# Supplementary note: mutations in an antibody Fv modelled against an Enterobacteriaceae tyrosine recombinase

The target was a tyrosine recombinase from Enterobacteriaceae; the sequence used may be one domain of it.

Target sequence: MNRLLDIDINDPLAVRDRAMLEVMYGAGLRLSELVGLDIKHLDLESGEVWVMGKGSKERRLPIGRNAVAWIEHWLDLRDLFGSEDDALFLSKLGKRISARNVQKRFCRMGHQTRAE

Starting antibody Fv, VH and then VL, each chain numbered sequentially from its first residue: VH: EVQLVESGAEVKKPGASVKVSCKASGYTFTSFGMHWVRQAPGQRLEWMGWIWPGYGFIKYSQKFQDRVTITRDTSASTAYMELSSLRSEDTAIYYCARVELTLTNGNNPNDYEAKVYWGQGTLVTVSS VL: QSALTQPASVSGSPGQSITISCTGTSSNIGRRNYVSWFQQHPGKAPKLMLYDVSKRPSGVSSRFSGSKSGNTASLTISGLQAEDEADYYCSSDSTYIGGVFGGGTKLTVL

Computed backbone of the complex, before any changes:
Amino acid sequence: MNRLLDIDINDPLAVRDRAMLEVMYGAGLRLSELVGLDIKHLDLESGEVWVMGKGSKERRLPIGRNAVAWIEHWLDLRDLFGSEDDALFLSKLGKRISARNVQKRFCRMGHQTRAE
Amino acid sequence: EVQLVESGAEVKKPGASVKVSCKASGYTFTSFGMHWVRQAPGQRLEWMGWIWPGYGFIKYSQKFQDRVTITRDTSASTAYMELSSLRSEDTAIYYCARVELTLTNGNNPNDYEAKVYWGQGTLVTVSS
Amino acid sequence: QSALTQPASVSGSPGQSITISCTGTSSNIGRRNYVSWFQQHPGKAPKLMLYDVSKRPSGVSSRFSGSKSGNTASLTISGLQAEDEADYYCSSDSTYIGGVFGGGTKLTVL
Repeated sequence: MNRLLDIDINDPLAVRDRAMLEVMYGAGLRLSELVGLDIKHLDLESGEVWVMGKGSKERRLPIGRNAVAWIEHWLDLRDLFGSEDDALFLSKLGKRISARNVQKRFCRMGHQTRAE
Repeated sequence: EVQLVESGAEVKKPGASVKVSCKASGYTFTSFGMHWVRQAPGQRLEWMGWIWPGYGFIKYSQKFQDRVTITRDTSASTAYMELSSLRSEDTAIYYCARVELTLTNGNNPNDYEAKVYWGQGTLVTVSS
Repeated sequence: QSALTQPASVSGSPGQSITISCTGTSSNIGRRNYVSWFQQHPGKAPKLMLYDVSKRPSGVSSRFSGSKSGNTASLTISGLQAEDEADYYCSSDSTYIGGVFGGGTKLTVL
């Protein structure tokens, strides 16, 4: 298992990718669940994320304090994208990031994704 | 050594436009955002906008969005700020600035040092 | 409509301590820890003295300290020296310079 090496915290897309990594591994999300997260699915005060499970059942999953911190940094930078999309994680075009795009970025960073 | 060198002082008449340049050296221009901030004589600092040269992201202050245009030339490592329809209250020093964060702990985004690099400032005087 | 309020001026004698306040709201200072302080001498660009409420950049004297209580942040300068005479601005943005600055406080060393 290879964790993220040092990233350039000045690069907004690097911060996004680190936040995605922390959430996906911290909460054990599938790739489809990660890209499906909306801002409303966060409870940063409680350190939790909500995912819609099979059968429309909500799952509340804990995330670590580092994941919360990375999400907070990403949210500040996310405002620069000017998106009205509800997606937590945006592509550089300001729309919901695709699972394929996440997979390519994580592969380039030396991480494997869980497709299912 | 990081340097931000701005273009020289300008004198303009009301209604004209001014374009201030900021040439960056000592770092990879496309890897950091750049802010534009102005300060009228005796007044507070006012943020005007921001550009990320590598990705082309631009955000403008609501106050200035109708009159300011921020651009860059990545091959020249230079950012530009153009302010149109100048008025006397636009007389100010215009700064470019770059924020740099350096993680001291790669796993904790709250463990960093911050630096701010400023250009020397460009005085723009608007008078009739 | 300033989001950040500072006193217009403060003064102190060499060797004393002084405090400059910066009052905002729960949404900018109360809930967030992105308070920065800038020192500006005449004719010079601002210099970052503190960030994230209380952190000092390398090269800034330990005489400068920062704190926050509720919606008010404070810059304290101990052992006041003549070169501390300057204008001081607070900001509460995560980019340090990308938001609204306080109106500034002129510090006079008597």

Every structure and every effect on binding given here was computed with a structure prediction model, and none was measured.

## CDR-H1 and the D8–N10 loop

Round 1 combined S31H + F32W, neighbours in CDR-H1 of VH. In the parent, here the starting design, VH F32 packed against target N10, while VH S31 only grazed target D8 and N10. Scoring of S31H + F32W against the target placed it level with the parent in predicted binding. Only mutations placed above the parent were carried forward, so the starting design remained the parent. The new W32 still lay against N10, and H31 made slight contact with D8 alone. Both residues at position 32 were large and aromatic, which may be why the exchange mattered little.

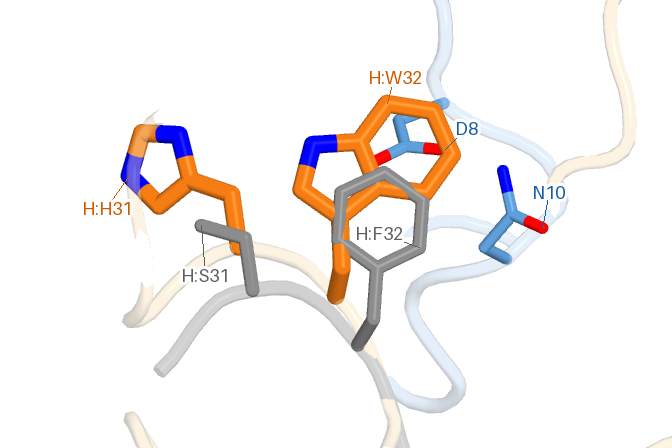
Close-up of S31H + F32W in VH with target residues D8 and N10; the old side chains are gray, the new ones orange and the target's residues blue. Only one of the repeated predictions is pictured each time, with dashes for its possible hydrogen bonds; a bond that most other predictions lack is treated as absent in the text.

Round 2 joined S31N in VH to S94R in CDR-L3 of VL. VH S31 had its marginal contact with target D8 and N10, and VL S94 packed on target D76. The predicted binding outcome for S31N + S94R, with the parent as the point of comparison, was a wash, and neither mutation was kept. N31 held no steady contact. R94 formed a salt bridge with D76 and both packed on and hydrogen-bonded to target H73. Opposite charges explain the salt bridge, but the contacts do not show why it brought no predicted gain.

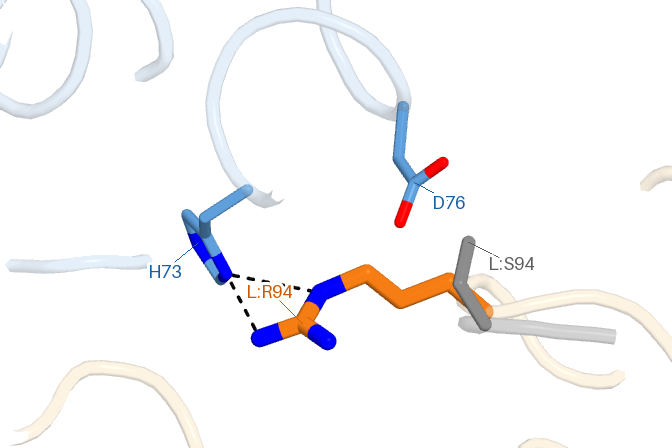
Close-up of S94R in VL with target residues H73 and D76.

## CDR-H2 and CDR-H3 across the helices

Round 3 paired Y55K in CDR-H2 with V99N in CDR-H3, both in VH. Y55 packed on target L13, a helix residue, and V99 came only marginally near target N10. Entry Y55K + V99N had a predicted effect strongly unfavorable for binding, far below the parent, which stayed unchanged. K55 still packed on L13, and N99 was as peripheral as V99 had been. Replacing an aromatic ring with a charged chain beside a nonpolar leucine may have contributed, but the two mutations were not separated.

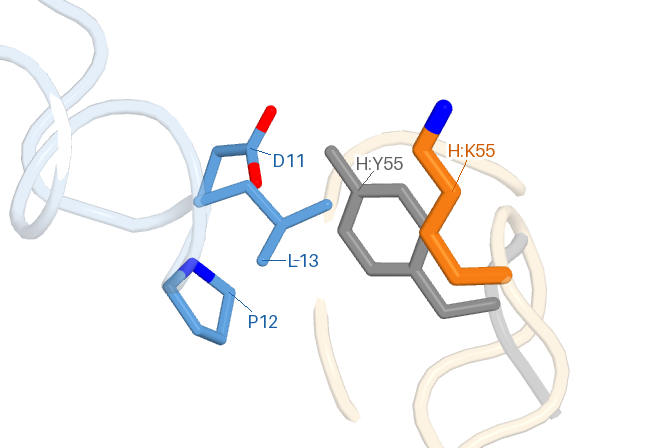
Close-up of Y55K in VH with target residues D11, P12 and L13.

Round 4 tested P109L in CDR-H3 of VH. P109 packed on target A69, W70 and H73, along one helix, and its backbone hydrogen-bonded to H73. Scoring of P109L against the target placed it below the parent in predicted binding, so P109 was retained. The modelled pose shifted: L109 packed on target L4, R18 and W70, and the hydrogen bond from VL Y34 to D76 disappeared. VL S94 gained a bond to D76, and VL R31 packed on target E45. Leucine is also nonpolar, so the likelier problem was its different size and shape, which may not have suited the proline's site.

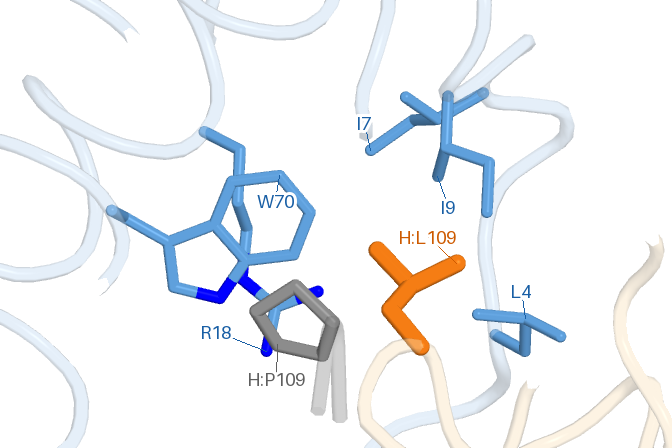
Close-up of P109L in VH, the old binder laid onto the new pose, with target residues L4, I7, I9, R18 and W70.

Round 5 brought together F32Y in CDR-H1 and N108D in CDR-H3, both in VH. F32 packed on target N10, and N108 lay at the fringe of target N66. The predicted binding outcome for F32Y + N108D, with the parent as the point of comparison, was a wash; the parent stood. Y32 packed on N10 as the phenylalanine had, and D108 remained peripheral to N66. The aromatic ring was preserved at position 32, which fits the small effect.

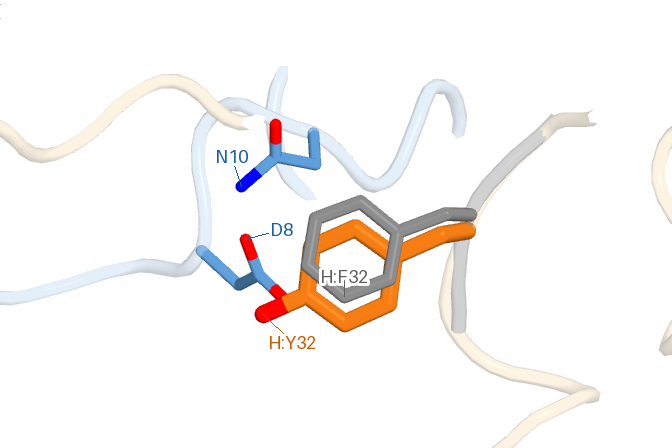
Close-up of F32Y in VH with target residues D8 and N10.

Round 6 introduced N110Y in CDR-H3 of VH. N110 had only fleeting contact with target A69 and H73. Entry N110Y had a predicted effect neutral for binding, and the mutation was not carried forward. Y110 packed on A69 and hydrogen-bonded to target E72, as a larger side chain with a polar hydroxyl can. The contacts do not explain why these additions failed to register as a gain.

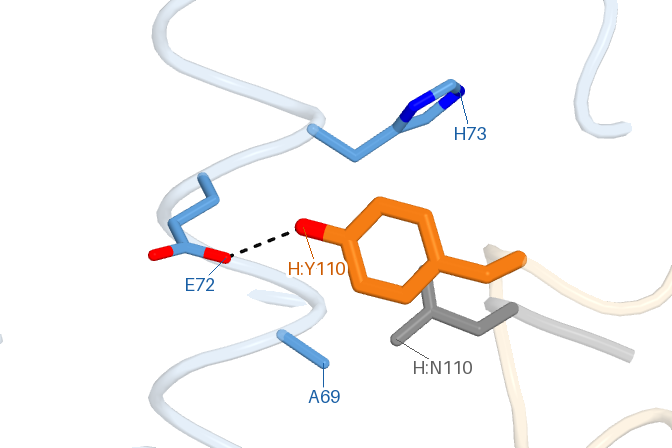
Close-up of N110Y in VH with target residues A69, E72 and H73.

## The VL loops near D76

Round 7 combined R31Y in CDR-L1 with Y96L in CDR-L3, both in VL. Neither R31 nor Y96 held a steady contact with the target. Scoring of R31Y + Y96L against the target placed it above the parent in predicted binding. Both mutations were carried forward, and the double mutant became the parent. Y31 hydrogen-bonded to target D76, while L96 still had no steady contact. The neighbouring VL R32 now packed on target E72 and hydrogen-bonded to its backbone. The new polar contact at Y31 is a plausible source of the gain, though no variant isolated it from Y96L.

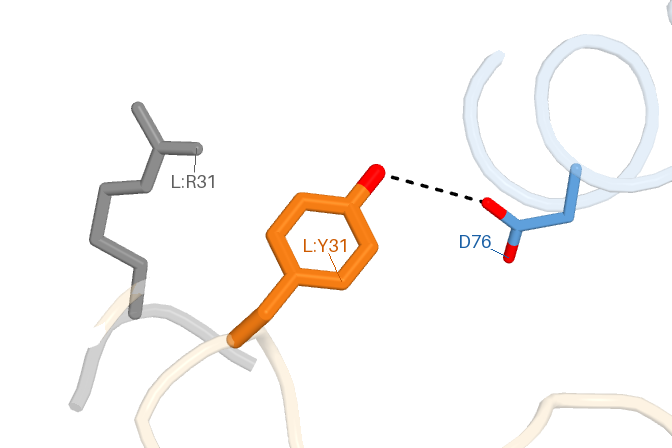
Close-up of R31Y in VL with target residue D76.

## CDR-H3 from I9 to H73

Round 8 coupled E100A + L101I in CDR-H3 of VH. E100 was only marginally close to target N10; L101 packed on target I9, and its backbone hydrogen-bonded to N10. The predicted binding outcome for E100A + L101I, with the parent as the point of comparison, was a wash, and the parent was retained. A100 had no steady contact. I101 still packed on I9 but without the backbone bond. The pose shifted, with VH F32 and W52 packing on target D8, while VH L103 lost I9 and VL S94 lost D76. Isoleucine is as nonpolar as leucine and similar in size, consistent with the preserved packing on I9.

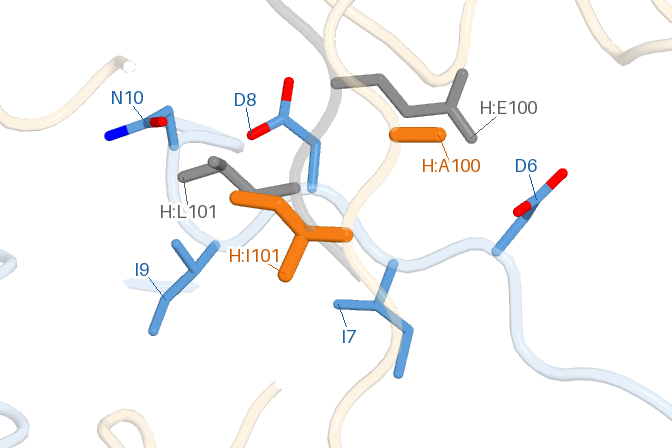
Close-up of E100A + L101I in VH with target residues D6, I7, D8, I9 and N10.

Round 9 changed the same CDR-H3 glutamate in VH by E100D, again from a marginal position near target N10. Entry E100D had a predicted effect neutral for binding, so E100 stayed. D100 was equally marginal. Elsewhere, VH Y55 packed on and hydrogen-bonded to target D11. Aspartate keeps the negative charge on a shorter side chain, a modest change at a site with little contact to lose.

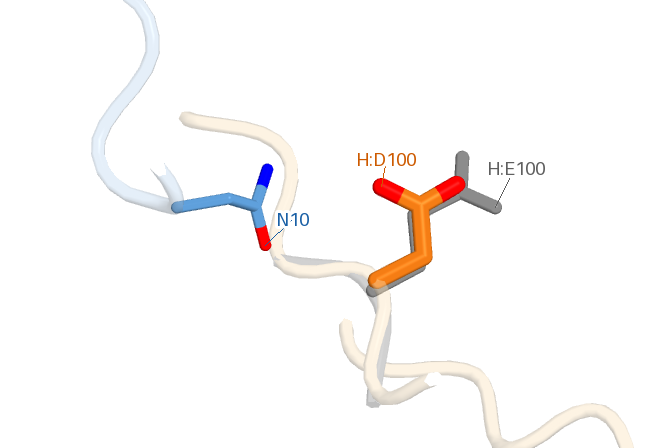
Close-up of E100D in VH with target residue N10.

Round 10 returned to the CDR-H3 proline of VH with P109N. P109 was still packed on target A69, W70 and H73, with its backbone hydrogen bond to H73. Scoring of P109N against the target placed it below the parent in predicted binding, and the proline was kept. N109 made only slight contact with target N66. Hydrogen bonds to target R18 from the VH G106 backbone and from N107 were lost, as was the one from VH N110 to H73. Asparagine is polar and probably a poor substitute for the proline's nonpolar packing.

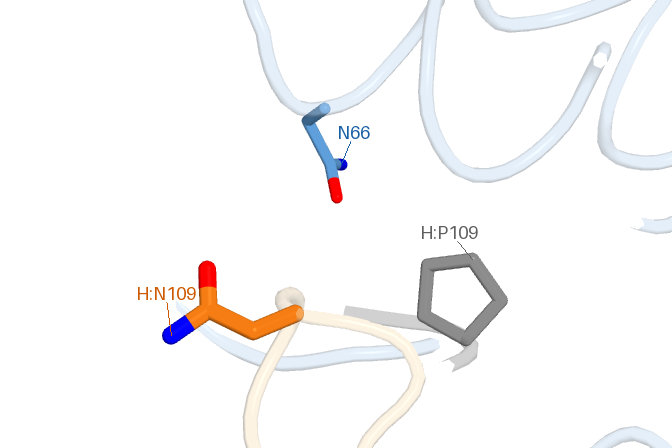
Close-up of P109N in VH, the old binder laid onto the new pose, with target residue N66.

Round 11 united N107H in CDR-H3 of VH with Y34K in CDR-L1 of VL. VH N107 hydrogen-bonded to target R18 and, through its backbone, to target W70; VL Y34 packed on and hydrogen-bonded to target D76. The predicted binding outcome for N107H + Y34K, with the parent as the point of comparison, was a wash, and neither was adopted. H107 packed on target L4 and kept the backbone bond to W70, but lost R18. K34 had no steady contact, despite a charge opposite to that of D76. VH Y112 gained packing on I9, whereas bonds from VH N110 to H73 and from VL R32 to the E72 backbone vanished. The contacts do not show how these changes balanced.

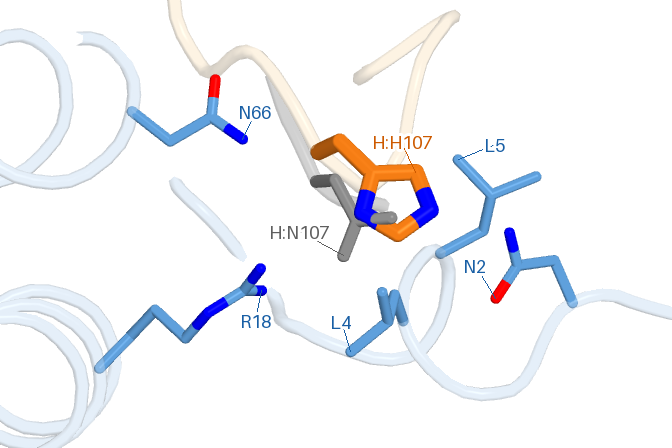
Close-up of N107H in VH with target residues N2, L4, L5, R18 and N66.

## CDR-H2, CDR-H3 and CDR-H1 revisited

Round 12 tried W52Y in CDR-H2 of VH, where W52 packed on target N10, D11 and P12. Entry W52Y had a predicted effect favorable for binding. It was carried forward, and the parent now held W52Y in VH with R31Y and Y96L in VL. Y52 packed on D11 and P12 but no longer on N10. Nearby, VH Y55 packed on and hydrogen-bonded to D11, and VH F57 packed on P12. Tyrosine is aromatic but smaller than tryptophan, which may have let its neighbours settle closer to the target.

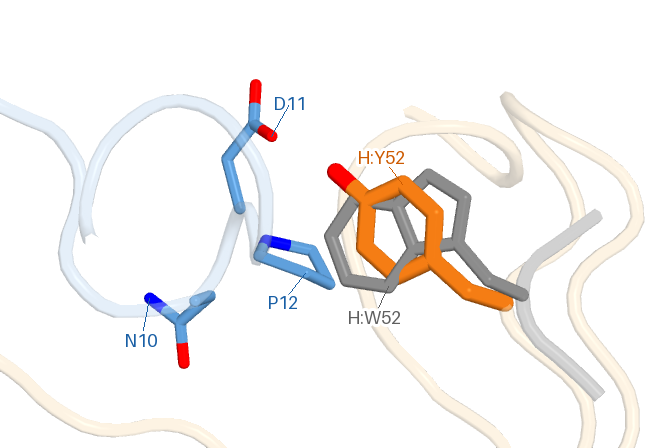
Close-up of W52Y in VH with target residues N10, D11 and P12.

Round 13 repeated P109L in CDR-H3 of VH, now on the newer parent. P109 again packed on target A69, W70 and H73, with its backbone bonded to H73. Scoring of P109L against the target placed it below the parent in predicted binding, and P109 was retained. This time L109 packed on the same three residues, but its backbone bond to H73 was gone. So were the VH N107 backbone bond to W70 and the VH N110 bond to H73, while VL S94 gained a hydrogen bond to D76. Nonpolar packing alone evidently did not replace the proline in the model; the lost hydrogen bonds may have contributed.

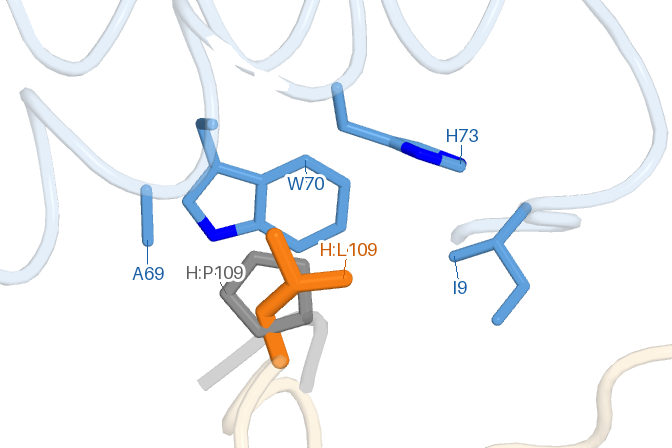
Close-up of P109L in VH with target residues I9, A69, W70 and H73.

Round 14 examined F32Y alone in CDR-H1 of VH, with F32 packed on target N10. The predicted binding outcome for F32Y, with the parent as the point of comparison, was a wash, so the phenylalanine stayed. Y32 packed on N10 as before. The added hydroxyl gained no contact, and the ring that was already touching N10 was retained.

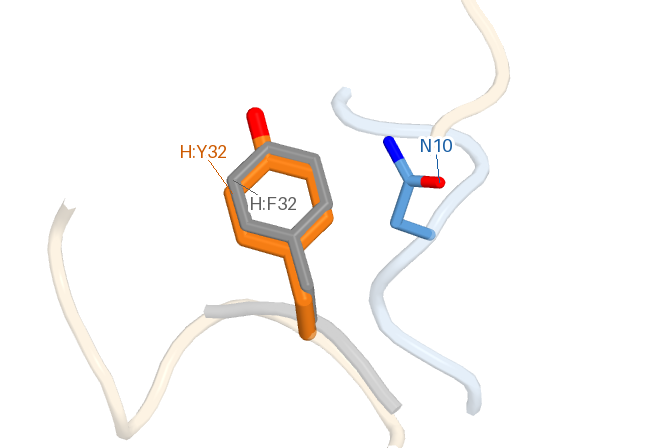
Close-up of F32Y in VH with target residue N10.

## CDR-L3 at position 94

Round 15 placed S94F in CDR-L3 of VL, where S94 packed on target D76. Entry S94F had a predicted effect favorable for binding, and the mutation joined the parent. F94 itself had no steady contact with the target. Elsewhere, VH Y52 regained packing on N10, VH F57 packed on target L80, and VL Y34 hydrogen-bonded to H73. Two bonds to H73, from the VH P109 backbone and from VH N110, were lost. Any benefit therefore seems indirect, and the contacts do not establish its cause.

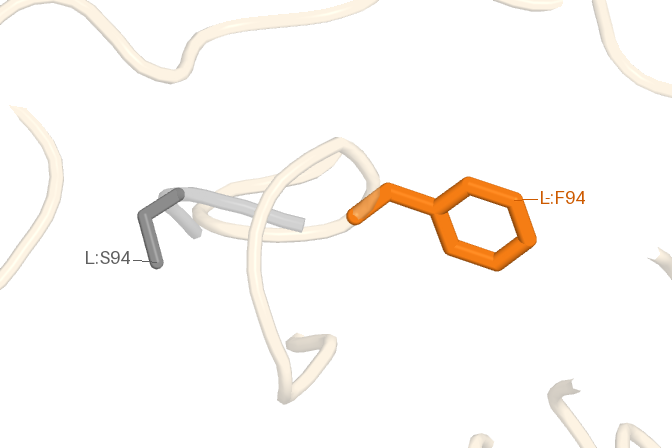
Close-up of S94F in VL, the old binder laid onto the new pose, with no target residue close enough to be drawn.

## CDR-H2 at position 55

Round 16 made S31G in CDR-H1 together with Y55G in CDR-H2, both in VH. S31 skimmed target D8 and N10. Y55 hydrogen-bonded to target D11 and packed on D11, P12, L13 and K92. Scoring of S31G + Y55G against the target placed it level with the parent in predicted binding, and the parent did not change. G31 was as marginal as S31, and G55 kept only a backbone hydrogen bond to K92. Glycine has no side chain to replace the lost packing, so the contacts leave the level result unexplained.

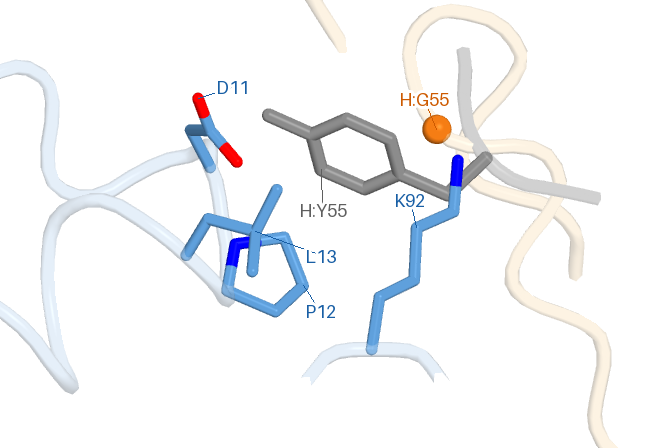
Close-up of Y55G in VH with target residues D11, P12, L13 and K92.

Round 17 substituted Y55D in CDR-H2 of VH, starting from the same Y55 contacts with target D11, P12, L13 and K92. The predicted binding outcome for Y55D, with the parent as the point of comparison, was a loss, and Y55 was kept. D55 formed a salt bridge with K92 and packed on L13, but its negative charge lay close to that of D11. VL R32 also lost its packing on E72. Repulsion between the like charges probably offset the attraction to K92.

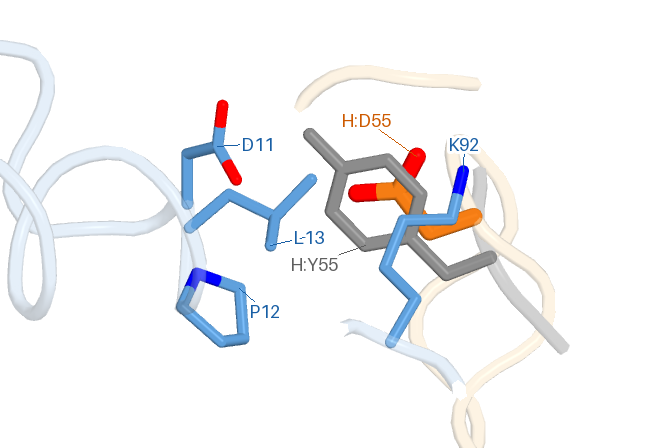
Close-up of Y55D in VH with target residues D11, P12, L13 and K92.

## The final design

The final design was the parent from round 15, carrying W52Y in VH and R31Y, Y96L and S94F in VL. Its predicted binding was far better than that of the starting design, and its interface was modelled with confidence.

Final design, VH and then VL: VH: EVQLVESGAEVKKPGASVKVSCKASGYTFTSFGMHWVRQAPGQRLEWMGWIYPGYGFIKYSQKFQDRVTITRDTSASTAYMELSSLRSEDTAIYYCARVELTLTNGNNPNDYEAKVYWGQGTLVTVSS VL: QSALTQPASVSGSPGQSITISCTGTSSNIGYRNYVSWFQQHPGKAPKLMLYDVSKRPSGVSSRFSGSKSGNTASLTISGLQAEDEADYYCSSDFTLIGGVFGGGTKLTVL

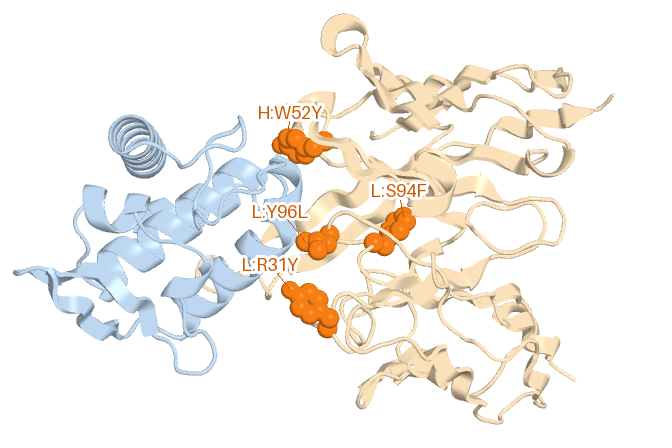
The whole final complex, with the target pale blue, the binder pale orange and the side chains that differ from the start shown as orange spheres.

## What this target wants from a binder

The predictions favored aromatic and nonpolar VH side chains over the target's I9–L13 stretch and the helix residues beyond it. At VH 52, tyrosine was preferred to tryptophan. At VH 32, any of the three aromatic residues served about equally well. VH F57, packed on P12, L13, L80, F81 and K92, and VH L103, packed on I9 and W70, belonged to the same nonpolar surface but were never varied.

VH 109 gave the most consistent signal: proline was favored over both leucine and asparagine, so a nonpolar replacement is not enough there. At VH 55, tyrosine is a sound choice and charge is best avoided. Aspartate alone scored worse, and lysine scored far worse alongside V99N. Glycine's level result, obtained with S31G, means that the tyrosine ring was not shown to be essential.

Around the acidic D76, the final VL offered polar or positively charged partners: Y31, Y34 and R32, the last through a salt bridge. Support for Y31 is shared with Y96L, and Y34K was neutral beside N107H, so neither tyrosine is proven necessary. An added positive charge is no sure gain either, since S94R with S31N was neutral. Phenylalanine at VL 94 was favored without touching the target. Positions at the rim, such as VH 31 and 100, tolerated the changes tried and appear to offer little leverage.